# Fitting a minibinder to HPr

The target is HPr from Peptostreptococcaceae, a small phosphocarrier protein of bacterial sugar uptake. The site is a largely helical, hydrophobic patch with polar and charged edges.

Target sequence: MLTRQFQIKLDVGLHARPAALFVQTCNRFDSEIILKRDCATVNAKSIIGVMGLGVADGDEIELMIDGSDEAEALETIEQFFEEKMKEK

Starting binder, 71 residues: SRYNFTMEDIDFIVLYLILRLEEEGVEPYPKSAKEILSILLRGIIKYIGSANSPDELAEKVYEYYVEEINQ

Co-folded model of the target and the binder:
């Protein structure tokens, strides 16, 4: 199991479009992927869960990945957030 | 309902609708993620009992969402 914390630097937070793209990315992998904000956790492969978490700009989230492809999943998700935080 | 919708079906329909709304330039930006989700889920609740396929439910919920944001 791998864990990683991210501070979100997206003006609209993890809103509809970045949330949908994040969920699609997570669904590429067999590993379980859990997204945590404060005391709440959701399945990162669920758009309803991710959008319901209400991640805003400046929030810190924790990613927990457990499975056979956990290292590849983490690397891909790290790149996803790096790219999204560069967009205008 | 003539179609047995699973939670995975509903989750996929919501994902599809968000991507379609963004692609077609429908205005999700001024509304919070929770507000957008609330409208979509209300549409699902309204039409899930009469829809005969995931495609039919998605179309009805799309039209519902567009009507809601234009009021």
């Amino acid at each position: 199991m791998l864990t990683r914390q991210f501070q979100i630097k997206l003006d609209v937070g993890l809103h509809a479009r970045p949330a949908a793209l994040f969920v699609q990315t997570c669904n590429r992998f067999d590993s379980e992927i859990i997204l945590k904000r404060d005391c709440a956790t959701v399945n990162a492969k669920s758009i309803i869960g991710v959008m319901g978490l209400g991640v805003a700009d400046g929030d810190e989230i924790e990613l927990m990945i457990d499975g056979s492809d956990e290292a590849e999943a983490l690397e891909t998700i790290e790149q996803f957030f790096e790219e999204k935080m560069k967009e205008k | 309902s003539r179609y047995n919708f699973t939670m995975e079906d509903i989750d996929f329909i919501v994902l599809y609708l968000i991507l379609r709304l963004e692609e077609e330039g429908v205005e999700p930006y001024p509304k919070s993620a929770k507000e957008i989700l609330s409208i979509l889920l209300r549409g699902i609740i309204k039409y899930i009992g009469s829809a005969n396929s995931p495609d039919e439910l998605a179309e009805k919920v799309y039209e519902y969402y567009v009507e809601e944001i234009n009021q």

All structures and binding effects here are computed rather than measured, and could be mistaken. Target residues are labelled HPr; all others belong to the binder. Each candidate is made from, and compared with, the best design so far, called the parent.

At the start, the binder's first two helices cover HPr Ala16, Ala20, Ile47, Ile48 and Met51, while the binder's Asp11 and Glu22 make polar contacts on either side.

## The two helices over the hydrophobic patch

With proline in place of Leu15 and tryptophan in place of Leu37, the binder is predicted to bind far worse. Leu15 rests against HPr Ala20 and Ile47, and Leu37 against HPr Ile48, but the candidate cannot be placed reliably. Proline may disrupt helix 1, or tryptophan may crowd the interface.

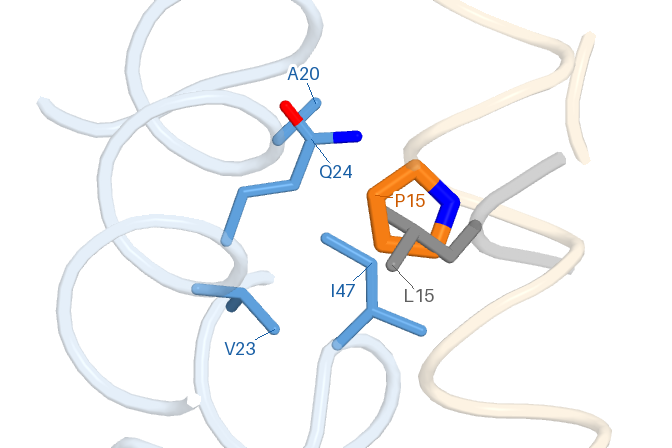
Proline in place of Leu15 near HPr Ala20 and Ile47, with the old side chain gray, the new one orange and target residues blue. Each close-up shows one of several predicted models, with close polar atoms joined by dashes; the discussion ignores those that don't recur across predictions.

Once it has arginine in place of Lys34 and valine in place of Ile36, both in helix 2, the binder is expected to grip more tightly. Lysine only touches HPr Gly52; arginine hydrogen-bonds to the backbone of HPr Gly52 and Leu53 and reaches HPr Gly54. Val36 keeps HPr Met51 and adds HPr Ala16. Together, these gains apparently outweigh the like charge of nearby HPr Arg37 and a lost hydrogen bond from Lys31's backbone to HPr His15. Both changes carry forward.

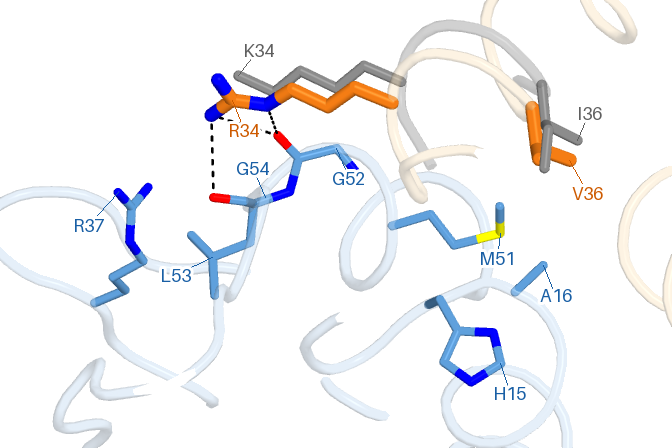
Arginine in place of Lys34 and valine in place of Ile36, near HPr Ala16, Met51 and Gly52.

In helix 1, valine in place of Ile18 increases the predicted affinity. Isoleucine touches HPr Ala16, Ala20, Ile47 and Met51, whereas valine keeps only the first and last. The contacts alone do not explain the gain, though a slightly smaller branched side chain may fit with less strain. This candidate becomes the parent.

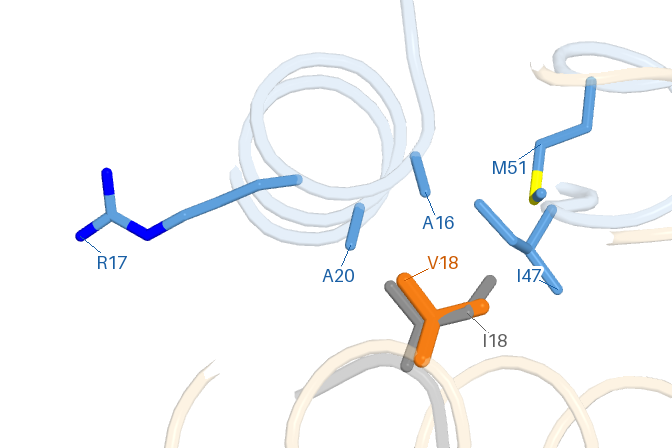
Valine in place of Ile18, near HPr Ala16 and Met51.

The prediction for phenylalanine in place of Val14 and tryptophan in place of Ala33 is much weaker binding. Position 14 keeps HPr Ile48 but loses HPr Ile47, while position 33 trades HPr His15 for HPr Ala16. The binder shifts, and Arg34 lets go of HPr Gly52. One or both rings probably need more room than this interface offers, and the parent stays.

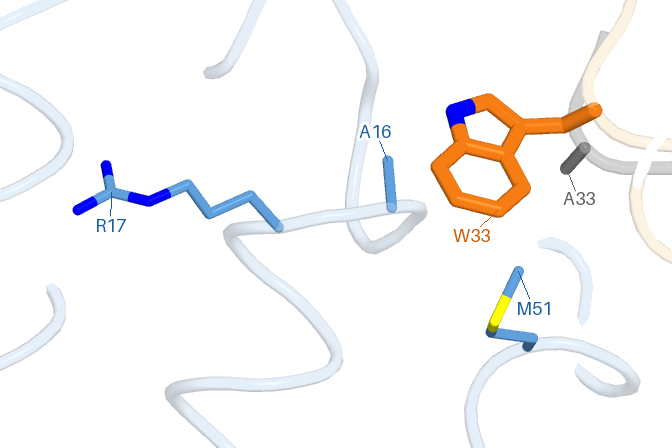
Tryptophan in place of Ala33, with the binders overlaid, near HPr Ala16 and Met51.

## Asp11 and the target backbone

With tyrosine in place of Asp11, tryptophan in place of Glu22 and leucine in place of Val36, the modelled grip is far looser. No dependable bound arrangement emerges. In the parent, Asp11 hydrogen-bonds to HPr Ser46 and the backbone of HPr Ile47 and Ile48, a natural role for a carboxylate at the start of a helix. Glu22 forms a salt bridge with HPr Arg17. Removing both acids likely costs these anchors, and the candidate is dropped.

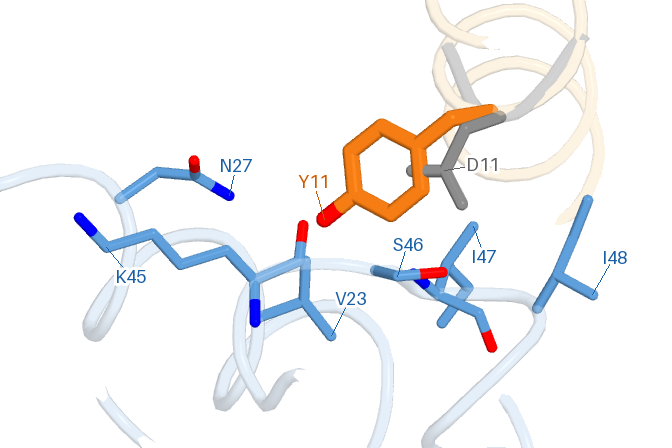
Tyrosine in place of Asp11, overlaid on the parent, near HPr Ser46, Ile47 and Ile48.

As a result of asparagine in place of Asp11, alanine in place of Val18 and methionine in place of Val36, much predicted affinity is lost. Asn11 preserves the hydrogen bonds, without the charge, and Met36 keeps valine's partners. Ala18, however, leaves HPr Met51 and only grazes HPr Ala16, and Glu22's salt bridge disappears. Shrinking position 18 may help only up to a point, though no single change can be blamed. None is kept.

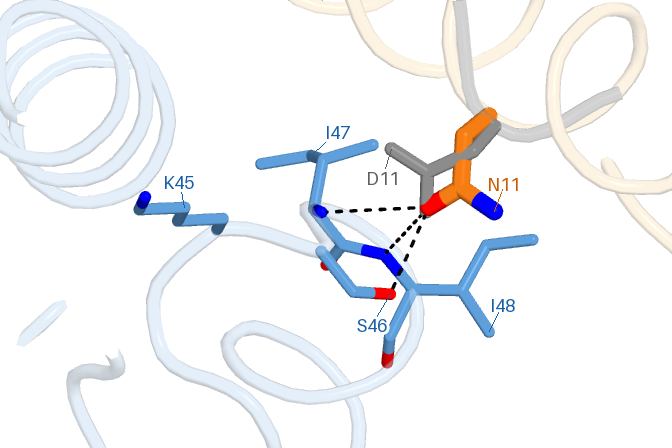
Asparagine in place of Asp11, near HPr Ser46, Ile47 and Ile48.

With glycine in place of Asp11 and valine in place of Leu37, computed binding is far worse, and the binder's placement is uncertain. Glycine has no side chain to bond with HPr Ser46, and valine may be too short to span HPr Ile48 and Met51 as leucine does. The parent stands.

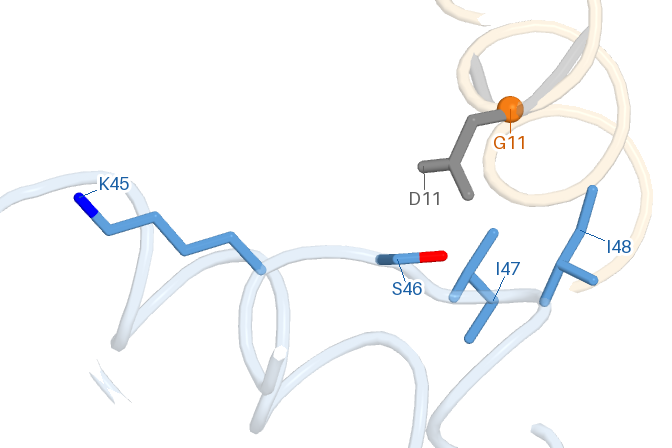
Glycine in place of Asp11, overlaid on the parent, near HPr Ser46 and Ile48.

## Helix 2 and the loop before it

Once it carries glutamine in place of Tyr29, glycine in place of Arg34 and isoleucine in place of Leu37, the binder is expected to hold far more loosely. Neither residue at 29 has a steady partner, and Ile37 keeps leucine's contacts. Gly34 gives up arginine's hydrogen bonds and may destabilize the helix, while Asp11 loses its bond to HPr Ile48. Lys31 regains HPr His15, apparently too little to compensate, and the parent remains.

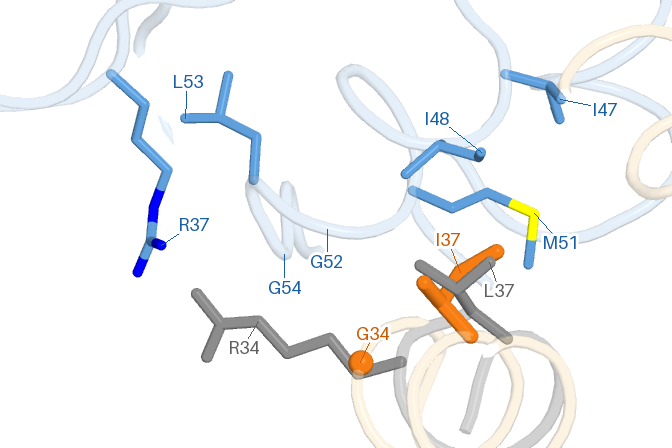
Glycine in place of Arg34 and isoleucine in place of Leu37, near HPr Ile48, Met51 and Gly52.

Together, valine in place of Ile10, glycine in place of Ala33 and glutamine in place of Arg34 sharply decrease predicted affinity. Position 10 only brushes HPr Ile48 either way. Gly33 lacks the methyl group that sits against HPr His15 and Met51, and Gln34 bonds to HPr Gly52 but not HPr Leu53. Either loss could matter, and the changes are discarded.

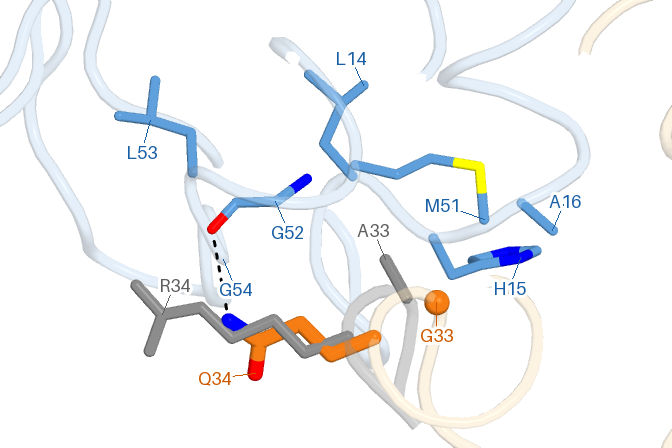
Glutamine in place of Arg34 and glycine in place of Ala33, near HPr His15, Met51 and Gly52.

Glycine in place of Ala33 with aspartate in place of Arg34 is predicted to weaken binding greatly. Gly33 again makes only glancing contact. Asp34 finds a hydrogen bond to HPr His15 but loses all of arginine's contacts, plausibly because a short carboxylate cannot donate hydrogen bonds to backbone carbonyls. The parent is retained.

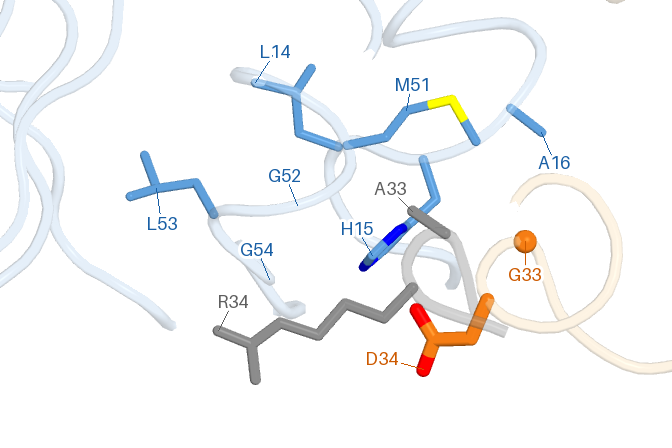
Aspartate in place of Arg34 and glycine in place of Ala33, near HPr His15 and Gly52.

With threonine in place of Ser32 and phenylalanine in place of Tyr65, the modelled grip is about the same as before. In the loop, Thr32 just reaches HPr His15, and Lys31 recovers its backbone bond there. Position 65, in helix 3, has no lasting target contact. Both changes seem peripheral, and neither carries forward.

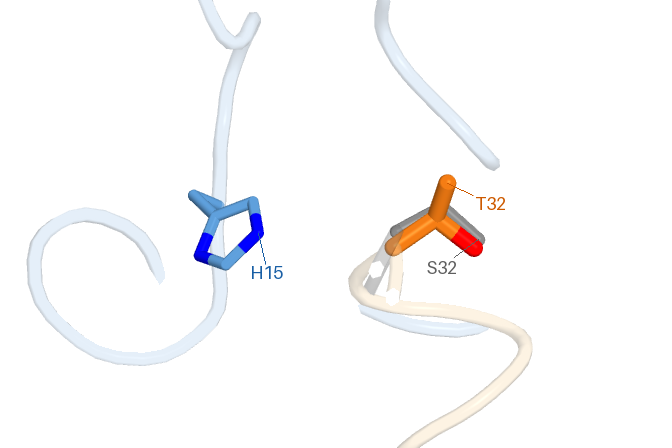
Threonine in place of Ser32, near HPr His15.

As a result of tyrosine in place of Ala33 and valine in place of Leu41, computed affinity falls steeply. Tyr33 keeps alanine's partners and adds HPr Gly54, but Arg34 loses its bonds to HPr Gly52 and Leu53. Val41 also gives up a faint contact with HPr Ile48. Like tryptophan earlier, the ring at 33 appears to displace its neighbour, and the parent stays.

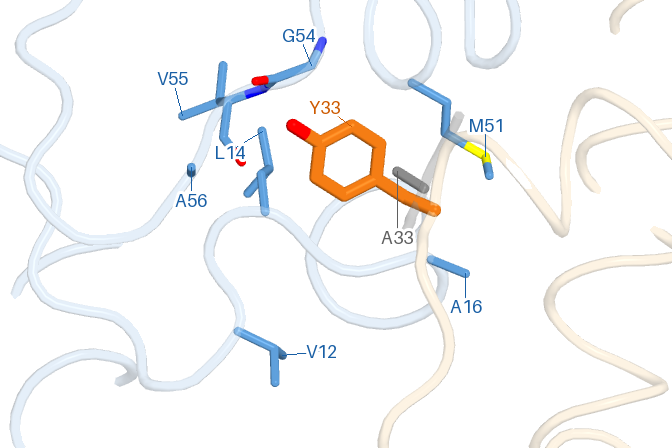
Tyrosine in place of Ala33, near HPr Met51 and Gly54.

## Along helix 1 and into the loop

With glycine in place of Asp11, asparagine in place of Leu15 and phenylalanine in place of Leu37, the binder is predicted to bind far worse. There is no trustworthy complex to inspect. Likely costs are the loss of Asp11's hydrogen bonds and a polar amide where leucine meets the hydrophobic HPr Ala20 and Ile47. The candidate is set aside.

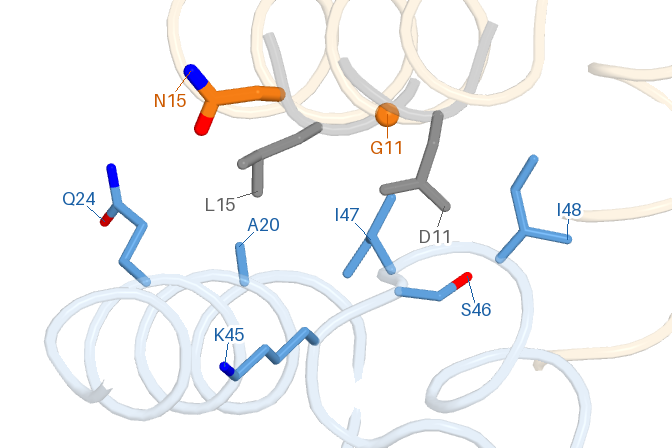
Glycine in place of Asp11 and asparagine in place of Leu15, overlaid on the parent, near HPr Ala20, Ser46 and Ile47.

Once given tyrosine in place of Asp11, arginine in place of Val14 and valine in place of Leu37, the binder is expected to grip far more loosely. It sits differently, with Tyr11 against HPr Arg17 and positions 14 and 37 out of steady contact. A long, charged arginine probably suits HPr Ile47 and Ile48 much less than valine does. The parent is unchanged.

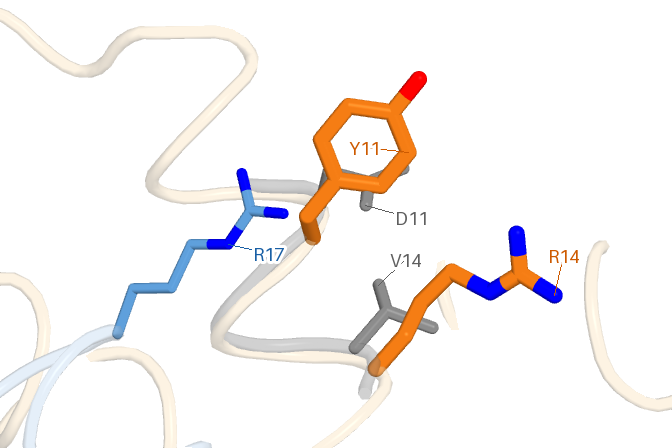
Tyrosine in place of Asp11 and arginine in place of Val14, with the binders overlaid and HPr Arg17 shown.

Combining aspartate in place of Glu22, asparagine in place of Glu24 and threonine in place of Ser32 increases predicted affinity. Asp22 keeps the salt bridge to HPr Arg17, and Val18 now also touches HPr Ala20, so the shorter acid may draw helix 1 closer. Position 24 has no steady partner and Thr32 only skims HPr His15, but neither can be ruled out. All three carry forward.

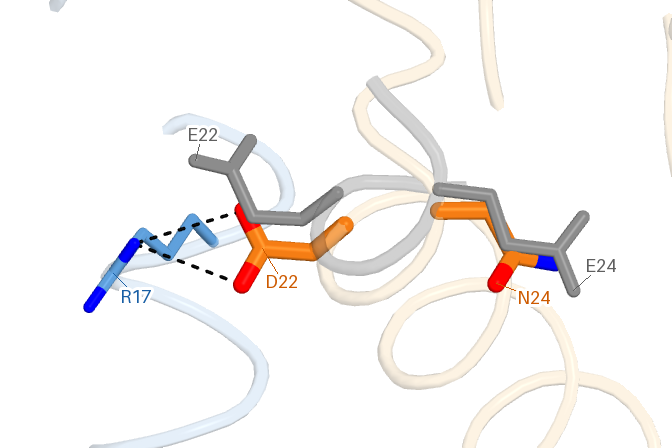
Aspartate in place of Glu22 and asparagine in place of Glu24, with HPr Arg17.

The prediction for phenylalanine in place of Leu19, leucine in place of Pro28 and aspartate in place of Glu63 is stronger binding. The broader Phe19 keeps HPr Ala20 and Gln24 and adds HPr Leu21, although Leu15 loses HPr Gln24. Position 28 moves from HPr His15 to HPr Ala16, and neighbouring Tyr29 gains a hydrogen bond to HPr Asp11, perhaps because removing proline lets the loop resettle. Position 63 stays out of steady contact. All three changes are kept.

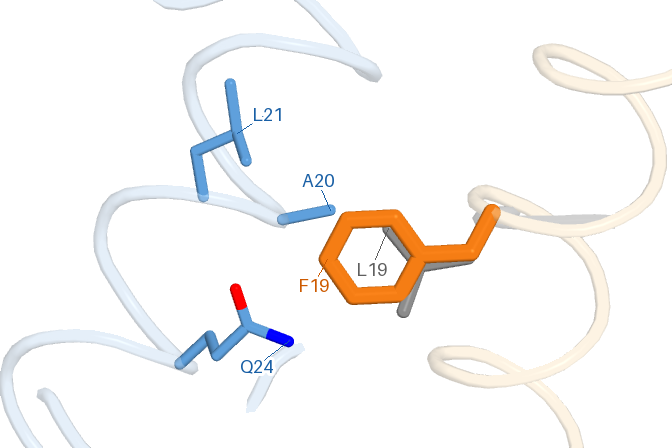
Phenylalanine in place of Leu19, near HPr Ala20, Leu21 and Gln24.

## The whole interface

This last candidate is the best overall, with a confidently modelled interface and far better predicted binding than the starting design.

Final sequence: SRYNFTMEDIDFIVLYLVFRLDENGVELYPKTAREVLSILLRGIIKYIGSANSPDELAEKVYDYYVEEINQ

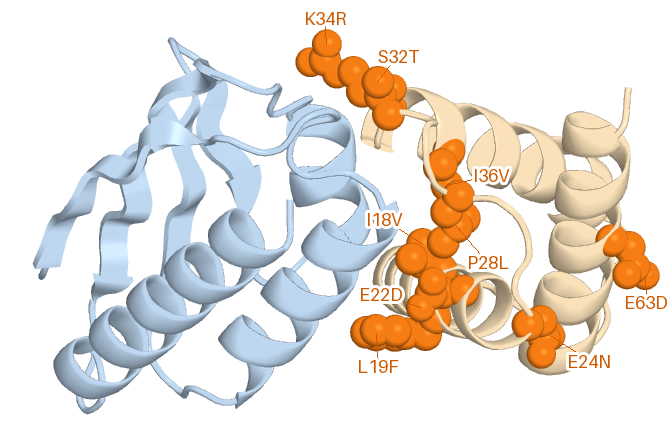
The final complex, with HPr pale blue, the binder pale orange and side chains that differ from the start as orange spheres.

The predictions favor a compact hydrophobic centre: Val14, Leu15, Val18, Ala33, Val36 and Leu37 over HPr Ala16, Ala20, Ile47, Ile48 and Met51. Around it, they favor aspartate at 11 for HPr Ser46 and the adjoining backbone, an acid at 22 for HPr Arg17, and arginine at 34 for the backbone of HPr Gly52 and Leu53. Extra bulk seems welcome at the rim, as with Phe19 and Leu28.

They disfavor candidates with rings at 11, 14, 33 or 37, glycine at 11, 33 or 34, arginine at 14, or proline or asparagine at 15. Only valine at 18 is tested alone, so the other preferences are inferences from changes made together.